A protein surface where greasy side chains sit among charged ones sets a binder two jobs: covering the nonpolar atoms, and doing so without stranding a charge away from water. The MI domain of Arabidopsis thaliana MA3 domain-containing translation regulatory factor 3 has such a site, with a loop of methionine, proline and phenylalanines near helices bearing acids and bases.

The target sequence: DAKDKISNLLEEYESSGLVSEACKCIHELGMPFFNHEVVKKALVMGMEKKKDKMMLDLLQESFSEGLITTNQMTKGFTRVKDGLEDLALDIPNAKEKFNDYVEYGKKNGWVSSSFLTSLTE

The starting binder, a 118-residue nanobody: EVQLVESGGGLVQPGGSLTLSCAASGFTFSDYAMAWYRQAPGKKRELVAGIGLGGLTDYMDSVKGRFTISRDNAKNSVYLQMNSLRAEDTAVYYCAAERVYGGGVDYWGQGTLVTVSS

Co-folded model of the target and the binder:
């Protein structure tokens, strides 16, 4: 199951801090259709475990290498946005953190400067 | 020229089964991850199942346990076994190929219609 493999990969990265090894693992999964799941899980894990910088660093390195593209970033960010109300029940500052993540993504070219209007996405 | 040709679609009653096939040509099939997408009337195209170069699979939640994706690199083919079909599975099903590097789907098939109706 690709989603389980992605979760394990991110948990190992959280423990190790080795960003280039995590990127290698994403590449070796050979499941490009699910790379947006990497984006989604990394953002959520960053919020949940207060590891924002660590997870944003992984996403930036993956983006810089061409491993995760703007389309996949947008899909992943949209998936987090769609579930944000539920996340906020467990993570009180989830909406604020997500807004910060979106601004970070806009600054680094991961998502369009028009991403995350006040409408559903 | 690259081609992905789907077959096996049709009309089936709820609870029935269908096997979709997708024959690929014009590219090195074993270098590509393969997937099935579907698009129901009025809905966005959605990923149903994917299979990687090494055979690792995943499925959308609503089809897990009912659908099985497989590939045969010797025949340049990918398959979707659909069991316990429901009305909500009615859609045009598309075969898709994507290199590991991403950037989105590189090749799409023309689609095959699956209609689940009593």

Residues are numbered sequentially along each chain, not by an antibody scheme. All structures and outcomes here come from comparing computed models, not from measurement.

The first trial, G52T in the binder's CDR2 loop, leaves predicted binding as poor as before. Neither version settles into a reliable position on the target, so there are no contacts to interpret. The starting design remains the parent sequence, the best so far and the base for the next mutation.

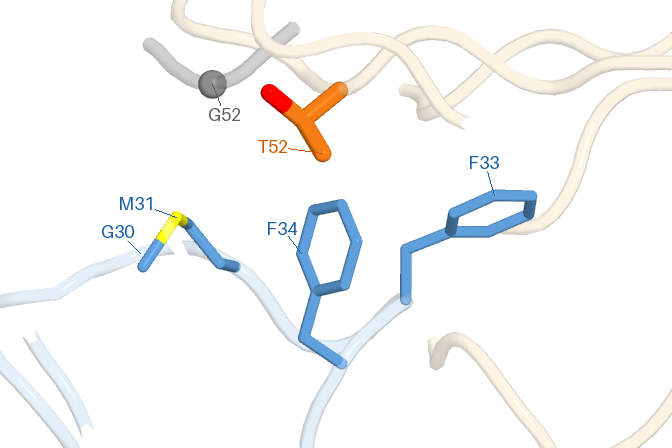
G52T near target Gly30, Met31, Phe33 and Phe34, with the old side chain in gray, the new one in orange and target residues in blue. Each close-up shows one of several predicted models, with close polar atoms joined by dashes; some don't hold up in repeat predictions, and the text doesn't count them.

The T57Y variant, also altered in CDR2, is predicted to bind just as poorly as the parent sequence. Tyrosine offers a broad aromatic face, but the binder's placement stays uncertain and the mutation is dropped.

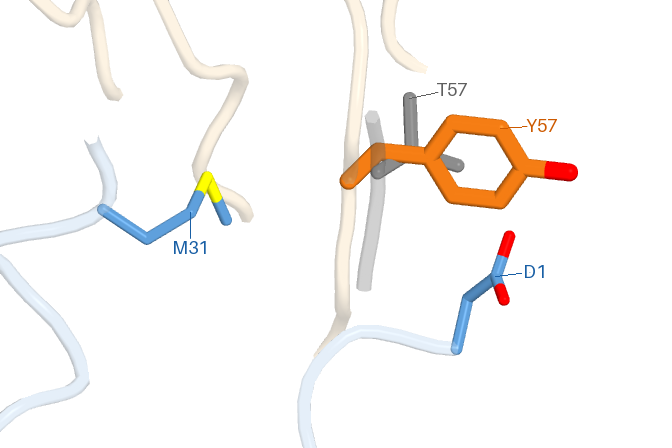
T57Y with target Asp1 and Met31.

When V100I is modeled in CDR3, the complex is essentially unaffected. An extra carbon brings no well-defined binding arrangement, and valine stays.

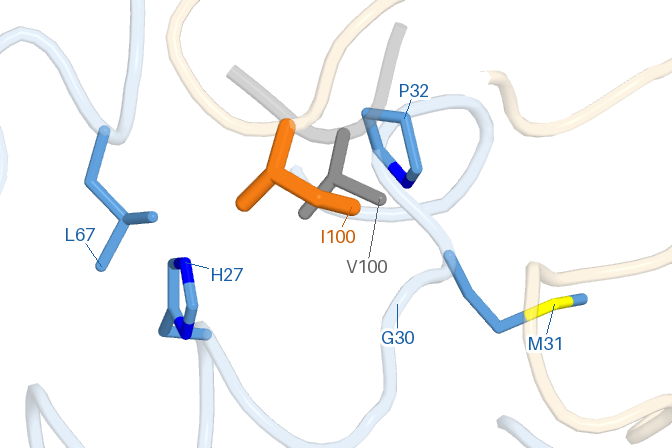
V100I with target His27, Gly30, Met31, Pro32 and Leu67.

A paired change, L53I in CDR2 and Y101R in CDR3, slightly strengthens predicted binding. One mutation moves a hydrocarbon branch and the other trades a ring for a positive charge. The docking is still too uncertain to explain the gain, and neither can be credited alone. Both enter the parent sequence.

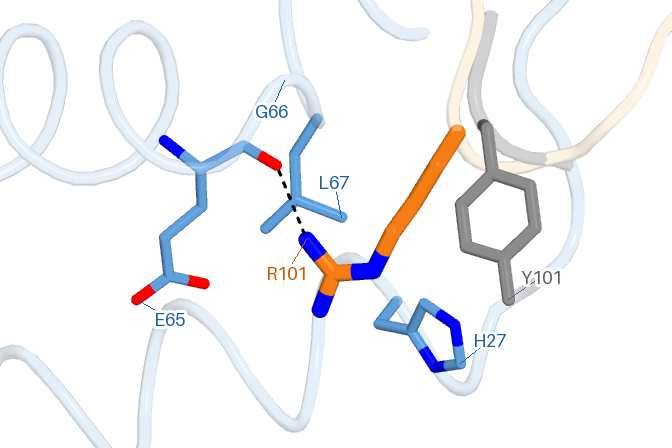
Y101R with target His27, Glu65, Gly66 and Leu67.

D58G in CDR2 and E98M in CDR3 together make the nanobody a stronger predicted binder. It now takes up a definite position, with its Met98 against Pro32 and Phe33 of the target loop and its Gly58 grazing target Phe33 and Phe34. Removing acids plausibly lowers the cost of covering this greasy patch, and flexible methionine can mold itself around rings. The trial doesn't separate their contributions, and both mutations are kept.

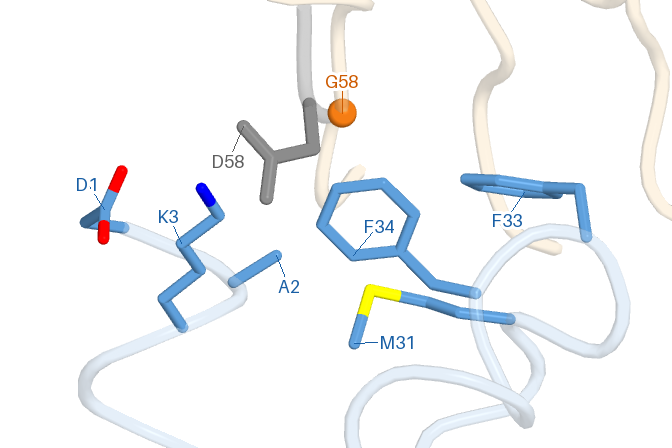
D58G with target Asp1, Ala2, Lys3, Met31, Phe33 and Phe34.

Next is G54F in CDR2, and this variant is predicted to bind far more strongly than the parent sequence. Glycine had no consistent contact, whereas the new ring lies against target Glu28 and Gly30, where a helix runs into the loop. Having no side chain, target Gly30 leaves its backbone accessible to a flat ring.

Elsewhere, binder Ala35 and Tyr37 now meet target Phe33, and binder Leu56 exchanges target Met31 for Asp1. Binder Val100 loses target His27, and binder Arg101 loses its salt bridge to target Glu65. The added packing seems to outweigh these losses, and Phe54 is carried forward.

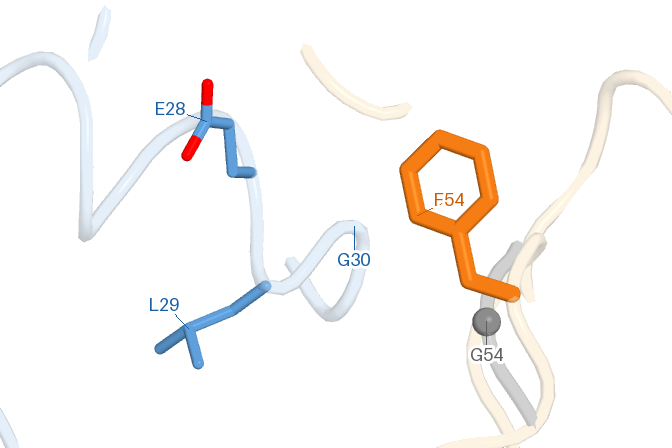
G54F with target Glu28, Leu29 and Gly30.

When M34R is modeled in CDR1, the complex is destabilized. Either side chain only brushes target Phe33, so the effect looks indirect. This position usually points into a nanobody's core, where a charge could disturb its neighbors. Binder Ala35 and Tyr37 come away from target Phe33, and binder Phe54 from target Gly30. The contacts lost in the previous trial return, salt bridge included, but apparently cannot compensate. Met34 stays.

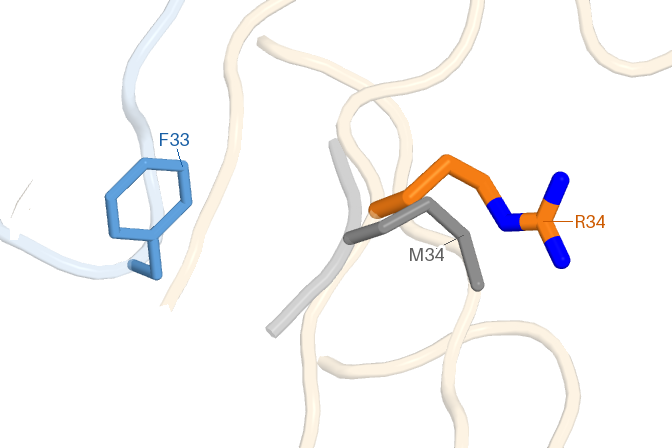
M34R with target Phe33.

A charge-removing mutation in CDR3, R99M, leaves predicted binding about where it was. Arginine and methionine both just skim target Pro32, which suggests that the interface asks little of this side chain. The parent sequence keeps Arg99.

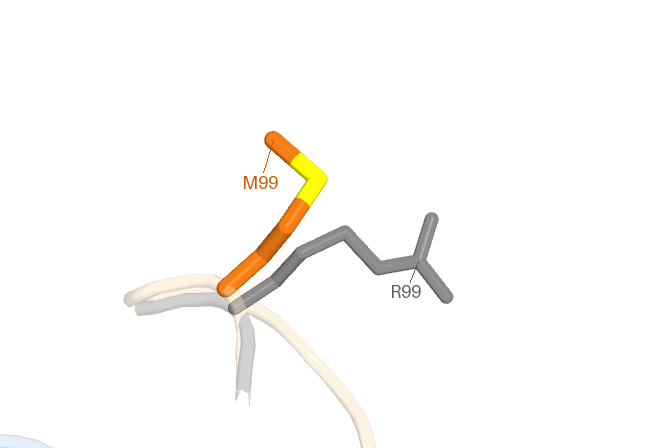
R99M, with no target residue close enough to be drawn.

G52A in CDR2 with R101P in CDR3 leaves a far weaker predicted binder, which no longer docks reliably. In the parent sequence, Gly52 lightly touches target Gly30 and Met31, while Arg101 rests on target His27 and hydrogen-bonds to the backbone of target Glu65. Proline cannot donate that bond and restricts the loop, and alanine's methyl may crowd a close approach. Either or both could be responsible, and neither is kept.

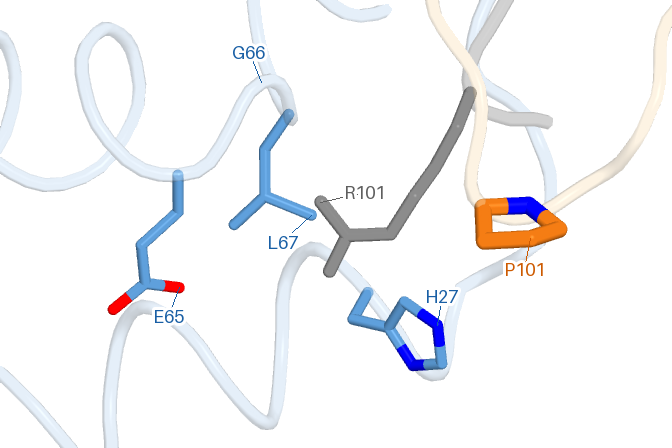
R101P with target His27, Glu65, Gly66 and Leu67.

The variant combining A35Q in CDR1 with A96Y in CDR3 is expected to bind much less strongly than the parent sequence. Both alanines sat against target Phe33. Gln35 still does, but Tyr96 finds no lasting contact and the binder shifts. Its Tyr37 loses target Phe33, and its Leu47 loses both Phe33 and Phe34.

In the new position, binder Lys44 hydrogen-bonds to target Thr120 and pairs with target Glu121, while binder Leu56 reaches target Met31. A likely reading is that the small alanines leave a hollow for the target's Phe33 ring, which the bulkier pair spoils. Both mutations are discarded.

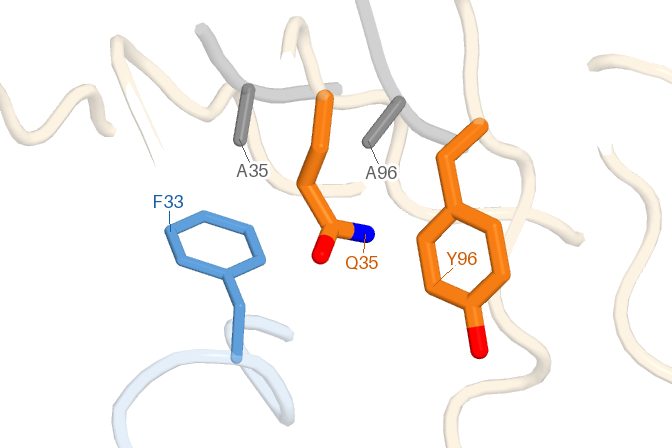
A35Q and A96Y with target Phe33.

With R101K modeled in CDR3, the complex is about as stable as before. Lysine preserves the contact with target His27 and the hydrogen bond to the Glu65 backbone. It also reaches target Leu67, while binder Phe54 slips off target Glu28. One long, positive hydrogen-bond donor seems able to replace another, but with no clear gain, Arg101 remains.

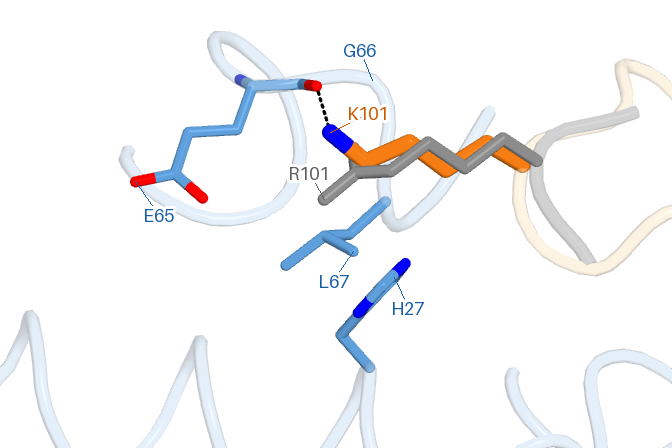
R101K with target His27, Glu65, Gly66 and Leu67.

An enlargement in CDR3, V100W, weakens predicted binding. Valine lay against target Gly30. Tryptophan keeps that contact, adds target His27 and Leu67, and hydrogen-bonds to the His27 backbone. These richer contacts don't explain the decline, although fitting so large a ring may carry a cost. The mutation is dropped.

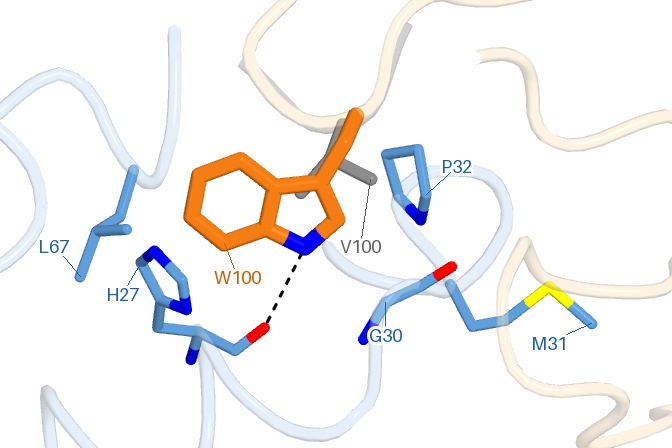
V100W with target His27, Gly30, Met31, Pro32 and Leu67.

G58D in CDR2 and M98Q in CDR3 leave the nanobody a far weaker predicted binder. Where glycine made only glancing contact, the restored Asp58 presses on target Asp1, Ala2 and Phe34, hydrogen-bonds to the backbone of Ala2 and Lys3, and forms a salt bridge with Lys3. It also puts its negative charge beside that of target Asp1. Binder Tyr59 gains a backbone hydrogen bond to target Lys3, but binder Asp61 loses its salt bridge to that lysine, and binder Leu47 and Leu56 part from target Phe33 and Leu29, respectively.

Binder Gln98 still meets target Pro32 and Phe33, now with a polar amide. Charge repulsion, a poorer match to the greasy loop, or both may account for the result. The parent sequence retains Gly58 and Met98.

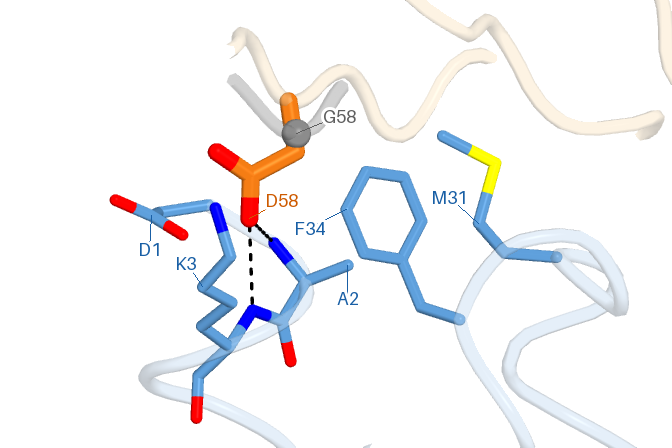
G58D with target Asp1, Ala2, Lys3, Met31 and Phe34.

For G103P in CDR3, computed binding is stronger than that of the parent sequence. Glycine's backbone hydrogen bond to target Asn71 gives way to light contact with target Thr69 and Asn71, and binder Arg101 regains its salt bridge to target Glu65. Since proline itself touches so little, it may help by stiffening the loop in a useful shape. It is kept.

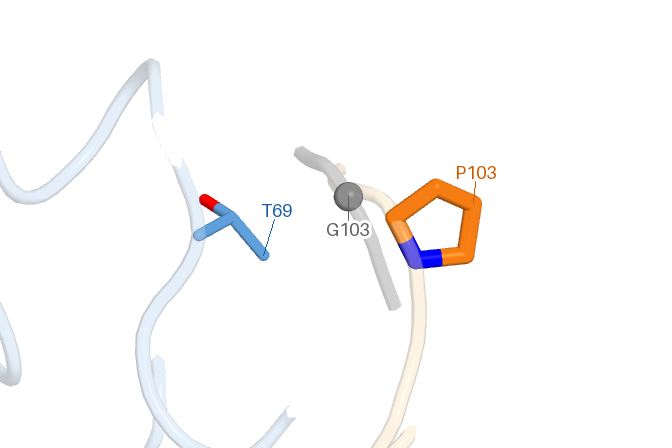
G103P with target Thr69.

The best design overall thus carries L53I, G54F, D58G, E98M, Y101R and G103P. It is predicted to bind far better than the start, with moderate confidence in the modeled interface.

Its sequence: EVQLVESGGGLVQPGGSLTLSCAASGFTFSDYAMAWYRQAPGKKRELVAGIGIFGLTGYMDSVKGRFTISRDNAKNSVYLQMNSLRAEDTAVYYCAAMRVRGPGVDYWGQGTLVTVSS

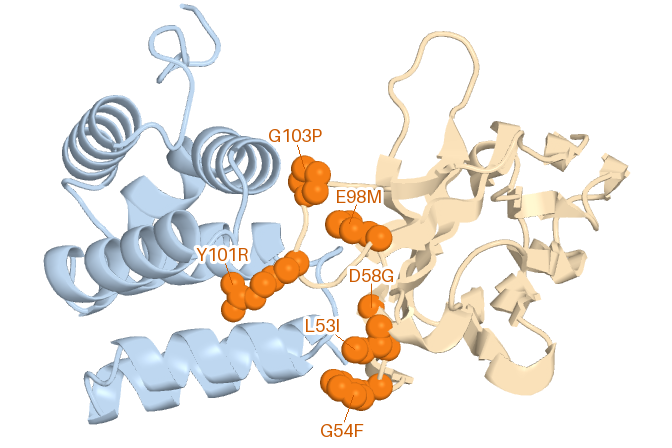
The whole final complex, with the target in pale blue, the binder in pale orange and side chains that differ from the start as orange spheres.

Above all, the predictions favor a largely nonpolar cradle for target Phe33 and its neighbors Pro32 and Phe34. The binder builds it from small residues, Ala33, Ala35 and Ala96, alongside the larger Tyr37, Leu47 and Met98. An aromatic ring at binder position 54, over target Glu28 and Gly30, gives the clearest single gain.

Around this center, the models favor a long, positive donor at binder position 101 facing target His27 and Glu65, a modest hydrophobic side chain at 100, and proline at 103. Binder Ile53 and Thr57 make backbone hydrogen bonds to target Gly30 and Ala2, and binder Leu56 covers the start of the target chain. Binder Asp61 and Lys64 pair with target Lys3 and Asp1.

The predictions disfavor arginine at binder position 34 and tryptophan at 100. On the evidence of paired mutations only, they also argue against bulk at 35 and 96, an acid at 58 with a polar residue at 98, and alanine at 52 with proline at 101. Extra polar contacts appear to be a poor trade whenever they come with looser packing around target Phe33.